# Changing an antibody against Sphingomonadales YjbR

The starting design was an antibody Fv, a heavy and a light variable domain, set against the N-terminal part of the YjbR protein from Sphingomonadales. Every structure and every effect on binding described here came from computer prediction, not from measurement.

Target sequence: MKDWAAVADYALSLPETEASTSYGQPAIKTRGKMFVSTGHVDGSFHVRSPHDEKAVLIATDPDSFWQTAHYETWPGLLVRYGTHDPERVACVIARAWWDQASARQRKAYGDRP

Starting design: VH: QVQLQESGPGLVAPSQSLSITCTVSGFSLTMYAVNWVRQPPGKGLEWLGMINVKGEAYYNSALKSRLSISKDNSKSQVFLKMNSLHTDDTARYYCARVGYLALGYWGQGTTLTVSS VL: DIVLTQSPASLSASVGETVTITCRASGNVLGILAWYQQKQGKSPQLLVYYASNLADGVPSRFSGSGSGTQYSLKINSLQPDDFGSYYCQHLTGRSATFGGGTKLEIK

Folding the sequences together gives this model.
């Protein structure tokens, strides 16, 4: 994904999402819960990711997925813009949405992406 | 290459229904939302509605009672239906794909004339 | 529902002039505002997205700016090809809305 506009475009295509802010940064939320934001690091965006899953993402594609020490205790992941595998990045965003979604939204959506 | 193409009846009598098909290529309807926009002759652009990646449709509130948007992901087609047509519905009808927080990709449009 | 008020509705200008078109939103659109050019008989073409980013292939004499509720499109050094209609637009995951348009005519 080339820039934040591309990230937010995909995130807003997911059910019941809205543009907002989180900690002073552009963010996309579902029912008030943030799952993706610009974050505070130039050239990357922040997405929610469980610790075990982000460890696999970072290990298998460190050119796309990374974290700072600040994120080692949070379920958050940094993703570089312009990666070679935008479909994998889209899946990470969709999982973040699903994890923040209500039981009703999850049931309507189906299996976790 | 991302492409969208509208196909419709061209001429319809008042009180009848409109059906327009948007055939897409170069992207998946499971990944991108599609919007419908119309433009009456000599007038501005009017958003009609959209359908998201999961098939949920949303409509212009002023037209909602007459509109239905659906899609078939396997055929790469999006459908617009409008009931109870009147002459004010004469317009060029476009489908457009979302990209970069905007309607980045447009079809060429198809003209609908509503005339008795 | 967001309403976009675009001004002016029409504008006459000469080749080589600089023009500015404004778009006022009824509420904060968080920079999610696009500009389109439409030439007669053609589909709209994206010029600017996310308030200030130029779409691919758009000349640098076009620029967008603004935040919150106030946005502008500026066209430096008008060329003959720039005459036509211009629209601002805001979208969400569930809706879109257009400004009323600005017709830019050659003087």
């Amino acid at each position: 994904m080339k820039d934040w506009a591309a990230v937010a475009d995909y995130a807003l295509s997911l059910p019941e999402t809205e543009a907002s802010t989180s900690y002073g940064q552009p963010a996309i939320k579902t029912r008030g819960k943030m799952f993706v934001s610009t974050g505070h690091v130039d050239g990357s965006f922040h997405v929610r990711s469980p610790h075990d899953e982000k460890a696999v993402l970072i290990a298998t594609d460190p050119d796309s997925f990374w974290q700072t020490a600040h994120y080692e205790t949070w379920p958050g992941l940094l993703v570089r813009y312009g990666t070679h595998d935008p479909e994998r990045v889209a899946c990470v965003i969709a999982r973040a949405w699903w994890d923040q979604a209500s039981a009703r939204q999850r049931k309507a959506y189906g299996d976790r992406p | 290459q991302v492409q969208l193409q509208e196909s419709g009846p061209g001429l319809v009598a008042p009180s009848q229904s409109l059906s327009i098909t948007c055939t897409v290529s170069g992207f998946s309807l499971t990944m991108y939302a599609v919007n419908w926009v119309r433009q009456p002759p000599g007038k501005g652009l009017e958003w009609l509605g959209m359908i998201n990646v999961k098939g949920e449709a949303y409509y212009n509130s002023a037209l909602k009672s007459r509109l239905s948007i659906s899609k078939d992901n396997s055929k790469s087609q999006v459908f617009l239906k409008m009931n109870s047509l009147h002459t004010d519905d004469t317009a060029r009808y476009y489908c457009a794909r979302v990209g970069y927080l905007a309607l980045g990709y447009w079809g060429q449009g198809t003209t609908l004339t509503v005339s008795s | 529902d967001i309403v976009l008020t675009q001004s002016p509705a029409s504008l006459s200008a000469s080749v080589g002039e600089t023009v500015t078109i404004t778009c006022r939103a009824s509420g904060n659109v968080l920079g999610i505002l696009a500009w389109y050019q439409q030439k007669q008989g053609k589909s709209p073409q994206l010029l600017v997205y996310y308030a200030s980013n130029l779409a691919d292939g758009v000349p640098s004499r076009f620029s967008g700016s603004g935040s919150g509720t106030q946005y502008s499109l500026k066209i430096n050094s008008l060329q003959p090809d720039d005459f036509g209609s211009y629209y601002c637009q805001h979208l969400t995951g569930r809706s879109a809305t257009f400004g009323g348009g600005t017709k830019l005519e050659i003087k």

Binder residues carry H: for heavy or L: for light, and target residues have no prefix. Numbering is sequential along each chain and follows no antibody convention.

CDR-H3 lay along the target's first helix, with H:V98 on D9, H:Y100 on K2, A5 and A6, and H:L101 on A5 and A8. H:M31 rested on Y10, while CDR-H2 reached S13, P15 and Y109. The light chain met the start of the helix through L:Y49 and L:Y50, paired L:D56 with K2, and laid L:L30 against the strand at A19 and S20.

## H:Y100→Q and L:G31→N

The first mutant changed H:Y100, whose ring lay over K2, A5 and A6, and L:G31, which had no steady target contact. The pair was flagged as probably binding tighter than the start and became the best design so far.

H:Q100 stayed on A5 and A6 and hydrogen-bonded to D3, while L:N31 remained out of contact. L:Y50 gained A5, and H:V53 lost its packing on S13. An amide plausibly suited the charged start of the helix, though neither change was tested alone.

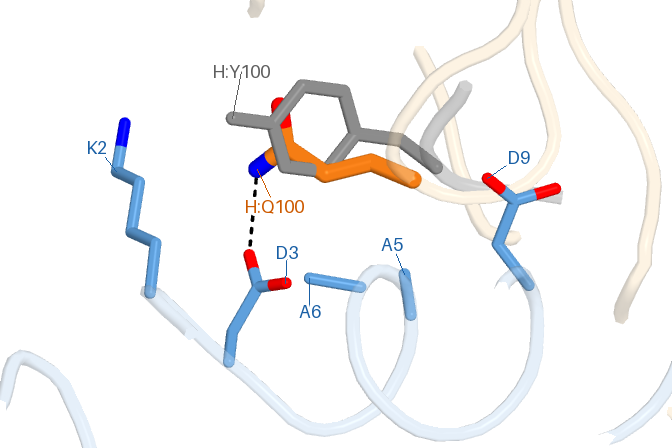
H:Y100→Q beside K2, D3, A5, A6 and D9, with the old side chain gray, the new one orange and target residues blue. Each close-up shows one of several predicted models, with close polar atoms joined by dashes; the text counts only contacts that most of the models share.

## L:I32→V

L:I32, in CDR-L1, only grazed L12 and A19. Applied to the best design so far, valine was predicted to disfavor binding strongly, and it was dropped.

L:V32 brushed A19 alone, and the pose shifted. H:Q100 lost D3 and A5, H:M31 moved from E87 to Y10, and H:Y32 settled on D9 and Y10. A shorter side chain may have left the strand poorly supported, but that light contact hardly explains so large a loss.

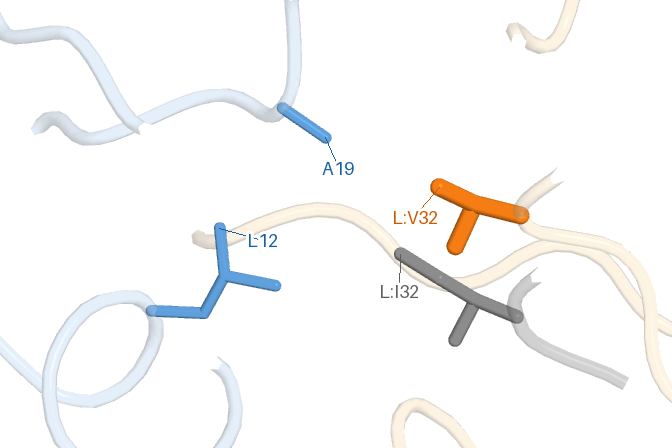
L:I32→V beside L12 and A19.

## L:I32→L and L:Y50→L

Leucine replaced both L:I32, at the edge of L12 and A19, and L:Y50, which lay on W4 and A5 from CDR-L2. With these changes the complex was expected to form far less readily, so neither was kept.

The mutant could not be placed reliably on the target. Losing the aromatic ring beside W4 may have mattered, but the two effects could not be separated.

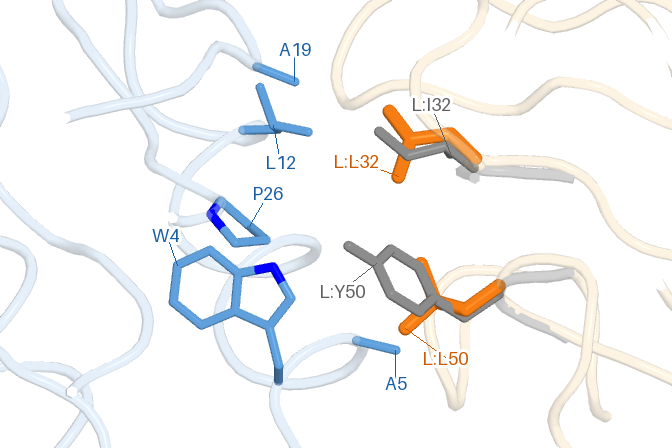
L:Y50→L and L:I32→L overlaid on the earlier pose, with W4, A5, L12, A19 and P26.

## H:L101→P and L:G93→K

H:L101 covered A5, A8 and D9 on the helix, and L:G93 in CDR-L3 just reached L12. With proline and lysine in their places, the binder was predicted to bind much less avidly, and the mutant was discarded.

No dependable pose emerged. Proline restricts the backbone and removes its NH donor, while lysine adds bulk and charge where there was no side chain. Either could have disturbed its loop.

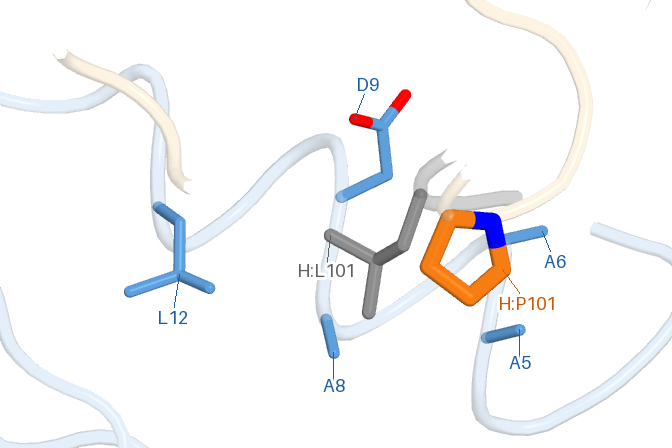
H:L101→P overlaid on the earlier pose, with A5, A6, A8, D9 and L12.

## L:I32→Y

L:I32, still only skimming L12 and A19, was next changed to tyrosine. In the model this made the binder stickier toward the target, and the mutant became the best design so far.

L:Y32 packed against A19 and S20 and hydrogen-bonded to the S20 backbone. The pose shifted, with H:Q100 leaving D3 and A5 and with H:M31 and H:Y32 settling on Y10. Valine had produced the same heavy-chain exchanges, so the gain more likely came from tyrosine itself. It was long enough to cover the strand and polar enough to bond with its backbone.

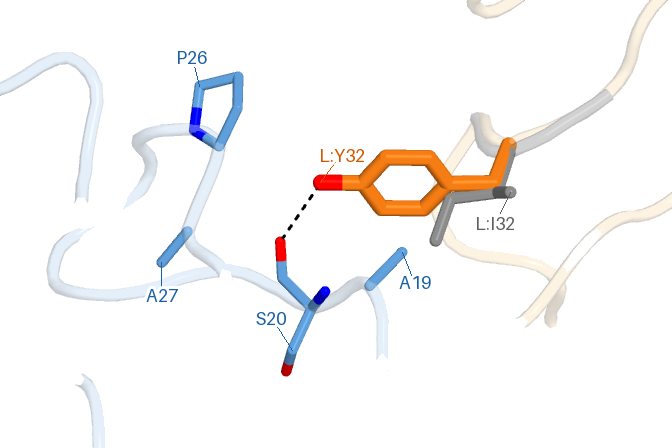
L:I32→Y with the old binder overlaid on the new pose, beside A19, S20, P26 and A27.

## H:Y32→F and L:Y50→W

In the shifted pose, H:Y32 of CDR-H1 lay on D9 and Y10, and L:Y50 lay on P26. The mutant with phenylalanine and tryptophan at these positions showed greatly reduced predicted binding and was set aside.

H:F32 held D9 but not Y10, L:W50 stayed on P26, and the salt bridge from L:D56 to K2 disappeared. The larger indole may have disturbed CDR-L2, though it was never tried alone.

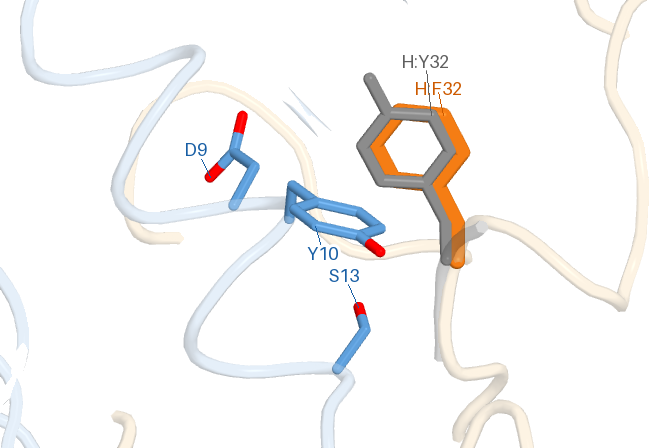
H:Y32→F beside D9, Y10 and S13.

## H:V53→I

H:V53 in CDR-H2 packed on S13 and L14 and shared a backbone-to-backbone hydrogen bond with S13. Isoleucine came out as probably indistinguishable in binding from the best design so far, so valine stayed.

H:I53 made the same contacts. A main-chain bond can survive a conservative swap, and the extra carbon apparently found nothing useful to fill.

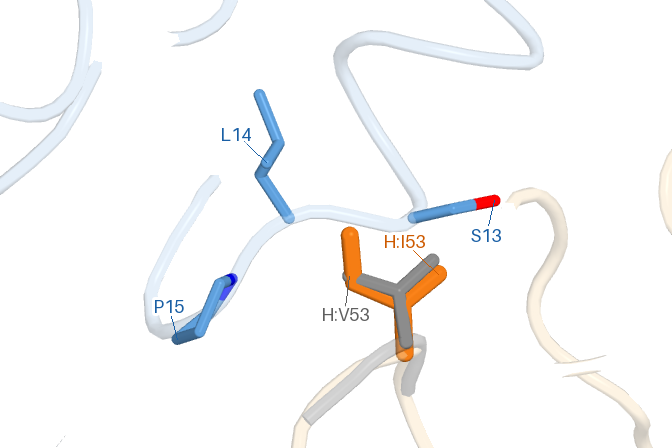
H:V53→I beside S13, L14 and P15.

## H:G99→F and H:Q100→H

H:G99 lightly touched D9, and H:Q100 bonded to D9 through its backbone. Phenylalanine and histidine at these CDR-H3 positions were computed to disfavor binding heavily and were not carried forward.

The pose moved, leaving H:F99 brushing A5 and H:H100 on W4, without the bond to D9. H:M31 and H:Y32 lost Y10, and H:Y32 traded D9 for A6, although H:A33 gained a backbone bond to D9. The two rings probably kept the loop from its close seat on the helix.

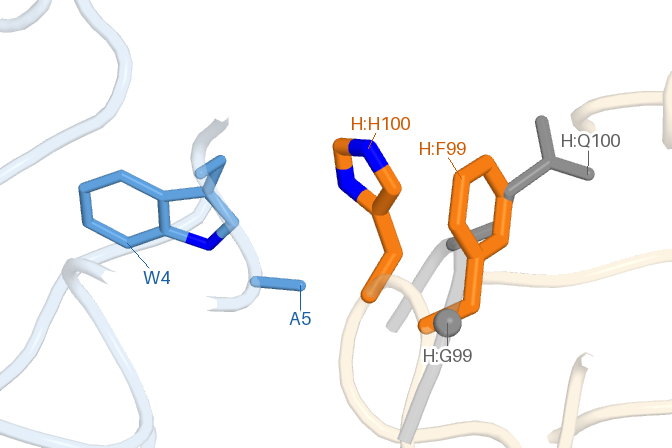
H:Q100→H and H:G99→F with the old binder overlaid on the new pose, beside W4 and A5.

## H:Y32→E and L:G93→L

Glutamate replaced H:Y32, which covered D9 and Y10, and leucine replaced L:G93, which grazed L12 and T17. The model suggested that the complex would form much less readily, and both changes were rejected.

The prediction settled on no trustworthy arrangement. Glutamate would have put a negative charge near D9, and leucine might have crowded CDR-L3. Both mutants that replaced L:G93 fared badly, but each carried another change.

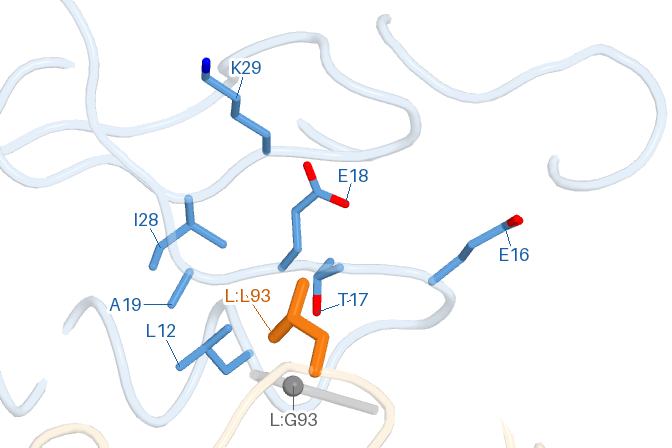
L:G93→L overlaid on the earlier pose, with L12, E16, T17, E18, A19, I28 and K29.

## H:K54→F

H:K54 in CDR-H2 lay against P15 and Y109 and hydrogen-bonded to the Y109 backbone. With phenylalanine there, the binder was expected to bind far less avidly, so lysine was retained.

H:F54 packed on L14, P15, W97 and Y109 but could not make the hydrogen bond. The distant salt bridge between L:D56 and K2 also went. Broader nonpolar contact apparently did not make up for the lost polar interactions.

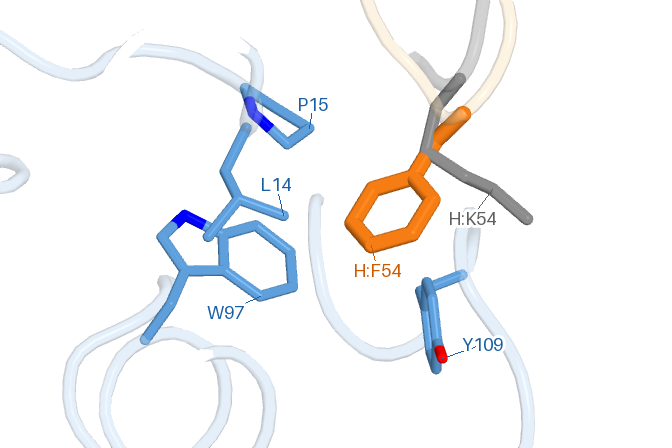
H:K54→F beside L14, P15, W97 and Y109.

## H:N52→K and L:V29→T

H:N52 rested on P15, while L:V29 had no steady contact with the target. Lysine and threonine together rendered the binder stickier in the prediction, and this became the best design so far.

H:K52 packed on S13 and hydrogen-bonded to the L12 and T17 backbones and to the T17 side chain. H:E56 gained P15, and both it and L:R94 bonded to the E16 backbone. Lysine's amine suits the exposed carbonyls at the end of a helix. Since L:T29 made no steady contact, lysine was the likelier contributor, although it was not isolated.

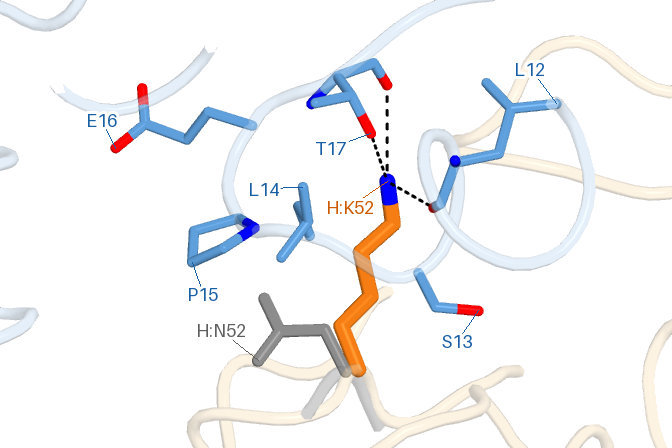
H:N52→K beside L12, S13, L14, P15, E16 and T17.

## H:Y32→L and L:Y50→F

Leucine took the place of H:Y32, on D9 and Y10, and phenylalanine that of L:Y50, on P26. This mutant showed essentially unchanged predicted binding, and both tyrosines stayed.

H:L32 kept only D9, and L:F50 remained on P26. Neither hydroxyl seemed essential. Because Y10 was released here at no apparent cost, its loss was an unlikely explanation for the earlier H:Y32→F and L:Y50→W result.

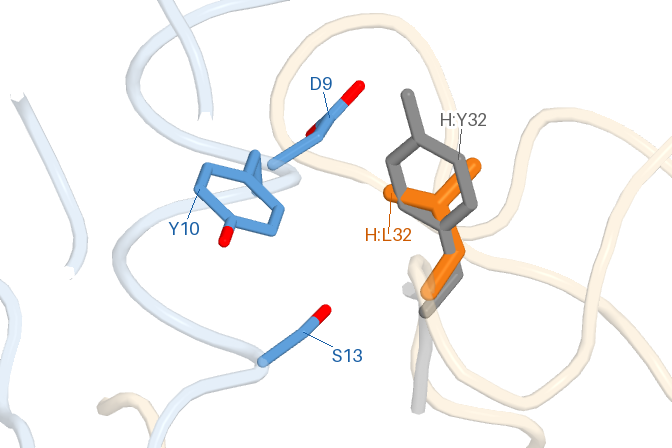
H:Y32→L beside D9, Y10 and S13.

## H:L101→F

H:L101 sat on A5 and A8, with its backbone bonded to D9. Phenylalanine was flagged as probably binding far more loosely than the best design so far and was dropped.

H:F101 kept those contacts and added W4, while H:Q100 regained A5. The contacts therefore did not explain the loss. The rigid ring may simply have fitted this shallow alanine surface less well than leucine.

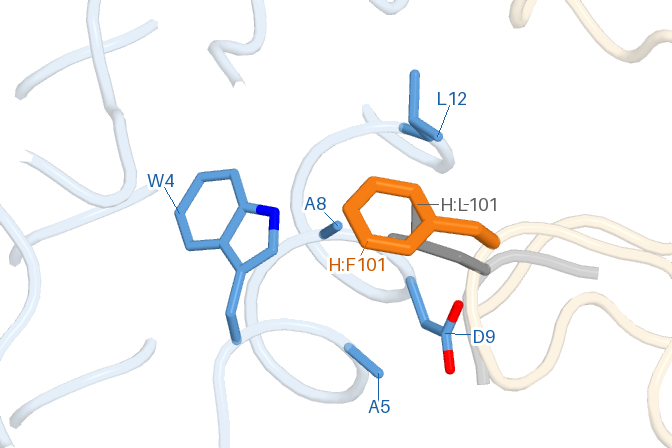
H:L101→F beside W4, A5, A8, D9 and L12.

## L:L91→Y

L:L91 in CDR-L3 made only glancing contact with A19. Changing it to tyrosine was roughly neutral for modelled binding, so the best design so far stood.

L:Y91 packed on L12 instead. The position seemed to have room for a ring, but the added contact brought no clear benefit.

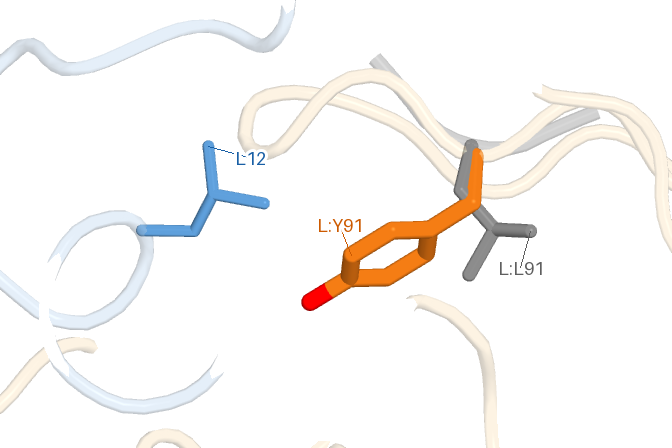
L:L91→Y beside L12.

## H:Y32→N

H:Y32, lying over D9 and Y10, was changed on its own to asparagine. The complex was then predicted to form less readily, and tyrosine was kept.

H:N32 made no steady contact, and neighboring H:A33 lost its backbone bond to S13. Together with the tolerated leucine mutant, this suggested that the position needed enough bulk to reach D9 and steady CDR-H1.

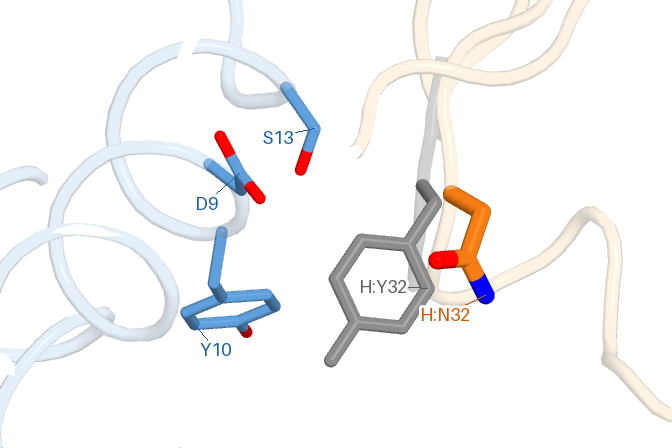
H:Y32→N beside D9, Y10 and S13.

## H:M31→L and H:K54→F

H:M31 rested on Y10, and H:K54 still lay on P15 and Y109, bonded to the Y109 backbone. With leucine and phenylalanine there, the binder was expected to bind less avidly, and neither change was adopted.

H:L31 preserved the Y10 contact. H:F54 packed on P15, W97 and Y109, again without the hydrogen bond, and L:R94 lost its bond to the E16 backbone. The result was consistent with a need for a donor at H:54, though leucine's share was unknown.

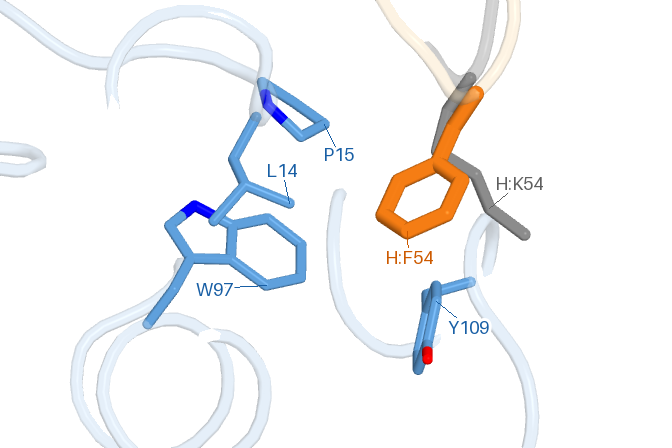
H:K54→F beside L14, P15, W97 and Y109.

## H:G99→S and L:Y50→H

Serine replaced H:G99, just in reach of D9, and histidine replaced L:Y50, on P26. The pair left the binder much less sticky in the model and was discarded.

No reliable pose was found. Even a small side chain might have strained CDR-H3, or the smaller, more polar histidine ring might have covered P26 poorly.

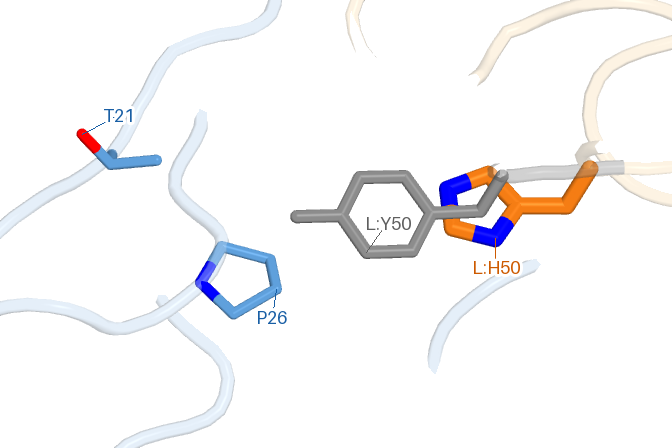
L:Y50→H overlaid on the earlier pose, with T21 and P26.

## H:G99→F and H:L101→D

H:G99, skimming D9, became phenylalanine, and H:L101, on A5 and A8 with a backbone bond to D9, became aspartate. The mutant showed sharply reduced predicted binding and was not kept.

The binder took a different pose. H:F99 lay on E87, and H:D101 formed a salt bridge with R88 and a backbone bond to D85, whose like charge was close by. Aspartate probably suited neither the alanine patch nor nearby D9, and phenylalanine may have added crowding.

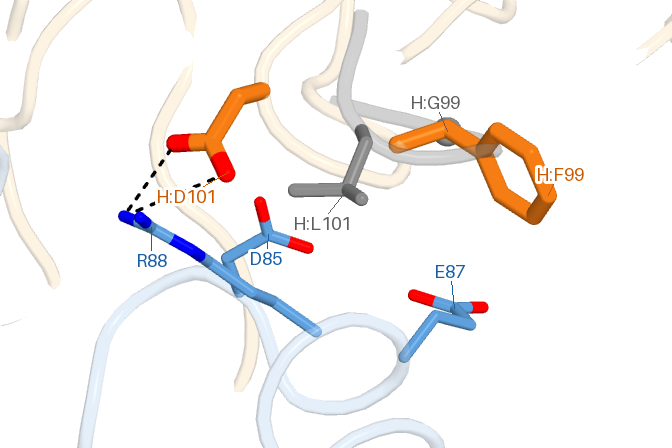
H:L101→D and H:G99→F with the old binder overlaid on the new pose, beside D85, E87 and R88.

## The final design

The best design overall carried H:N52→K, H:Y100→Q, L:V29→T, L:G31→N and L:I32→Y. Its predicted binding was far better than that of the start, and its interface was modelled with confidence.

Final design: VH: QVQLQESGPGLVAPSQSLSITCTVSGFSLTMYAVNWVRQPPGKGLEWLGMIKVKGEAYYNSALKSRLSISKDNSKSQVFLKMNSLHTDDTARYYCARVGQLALGYWGQGTTLTVSS VL: DIVLTQSPASLSASVGETVTITCRASGNTLNYLAWYQQKQGKSPQLLVYYASNLADGVPSRFSGSGSGTQYSLKINSLQPDDFGSYYCQHLTGRSATFGGGTKLEIK

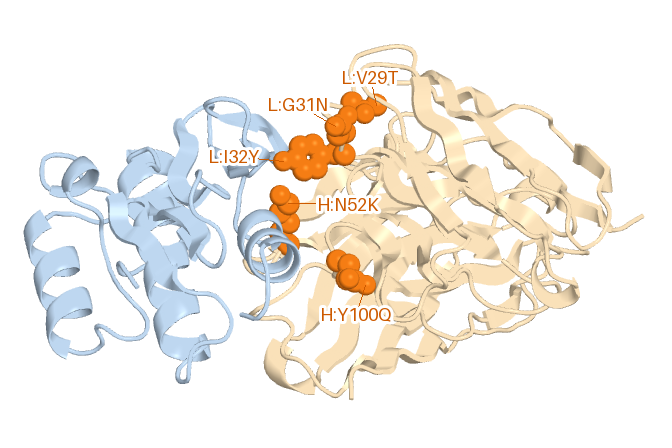
The whole final complex, with the target pale blue, the binder pale orange and side chains that differ from the start as orange spheres.

## What this target wants from a binder

The predictions favored a binder that followed the first helix, the loop after it and the adjoining strand, forming hydrogen bonds with the target's backbone. On the helix, they favored leucine at H:101 over A5 and A8, with the backbones of H:Q100 and H:L101 bonded to D9. A sizable uncharged residue, tyrosine or leucine, suited H:32.

At the helix end and loop, they favored lysines at H:52 and H:54, reaching the backbones of L12, T17 and Y109, with valine or isoleucine between them. On the strand, they favored tyrosine at L:32 against A19 and S20, and tyrosine or phenylalanine at L:50 over P26. Salt bridges from L:D56 to K2 and from L:R94 to E18 flanked the final interface.

The predictions argued against phenylalanine at H:54 or H:101, asparagine at H:32 and valine at L:32. Replacing H:G99 or L:G93, or putting an acid near D9, also looked unfavorable, though only in paired changes. Extra packing alone was a poor guide, and the gains came with side chains that also supplied a well-placed hydrogen bond.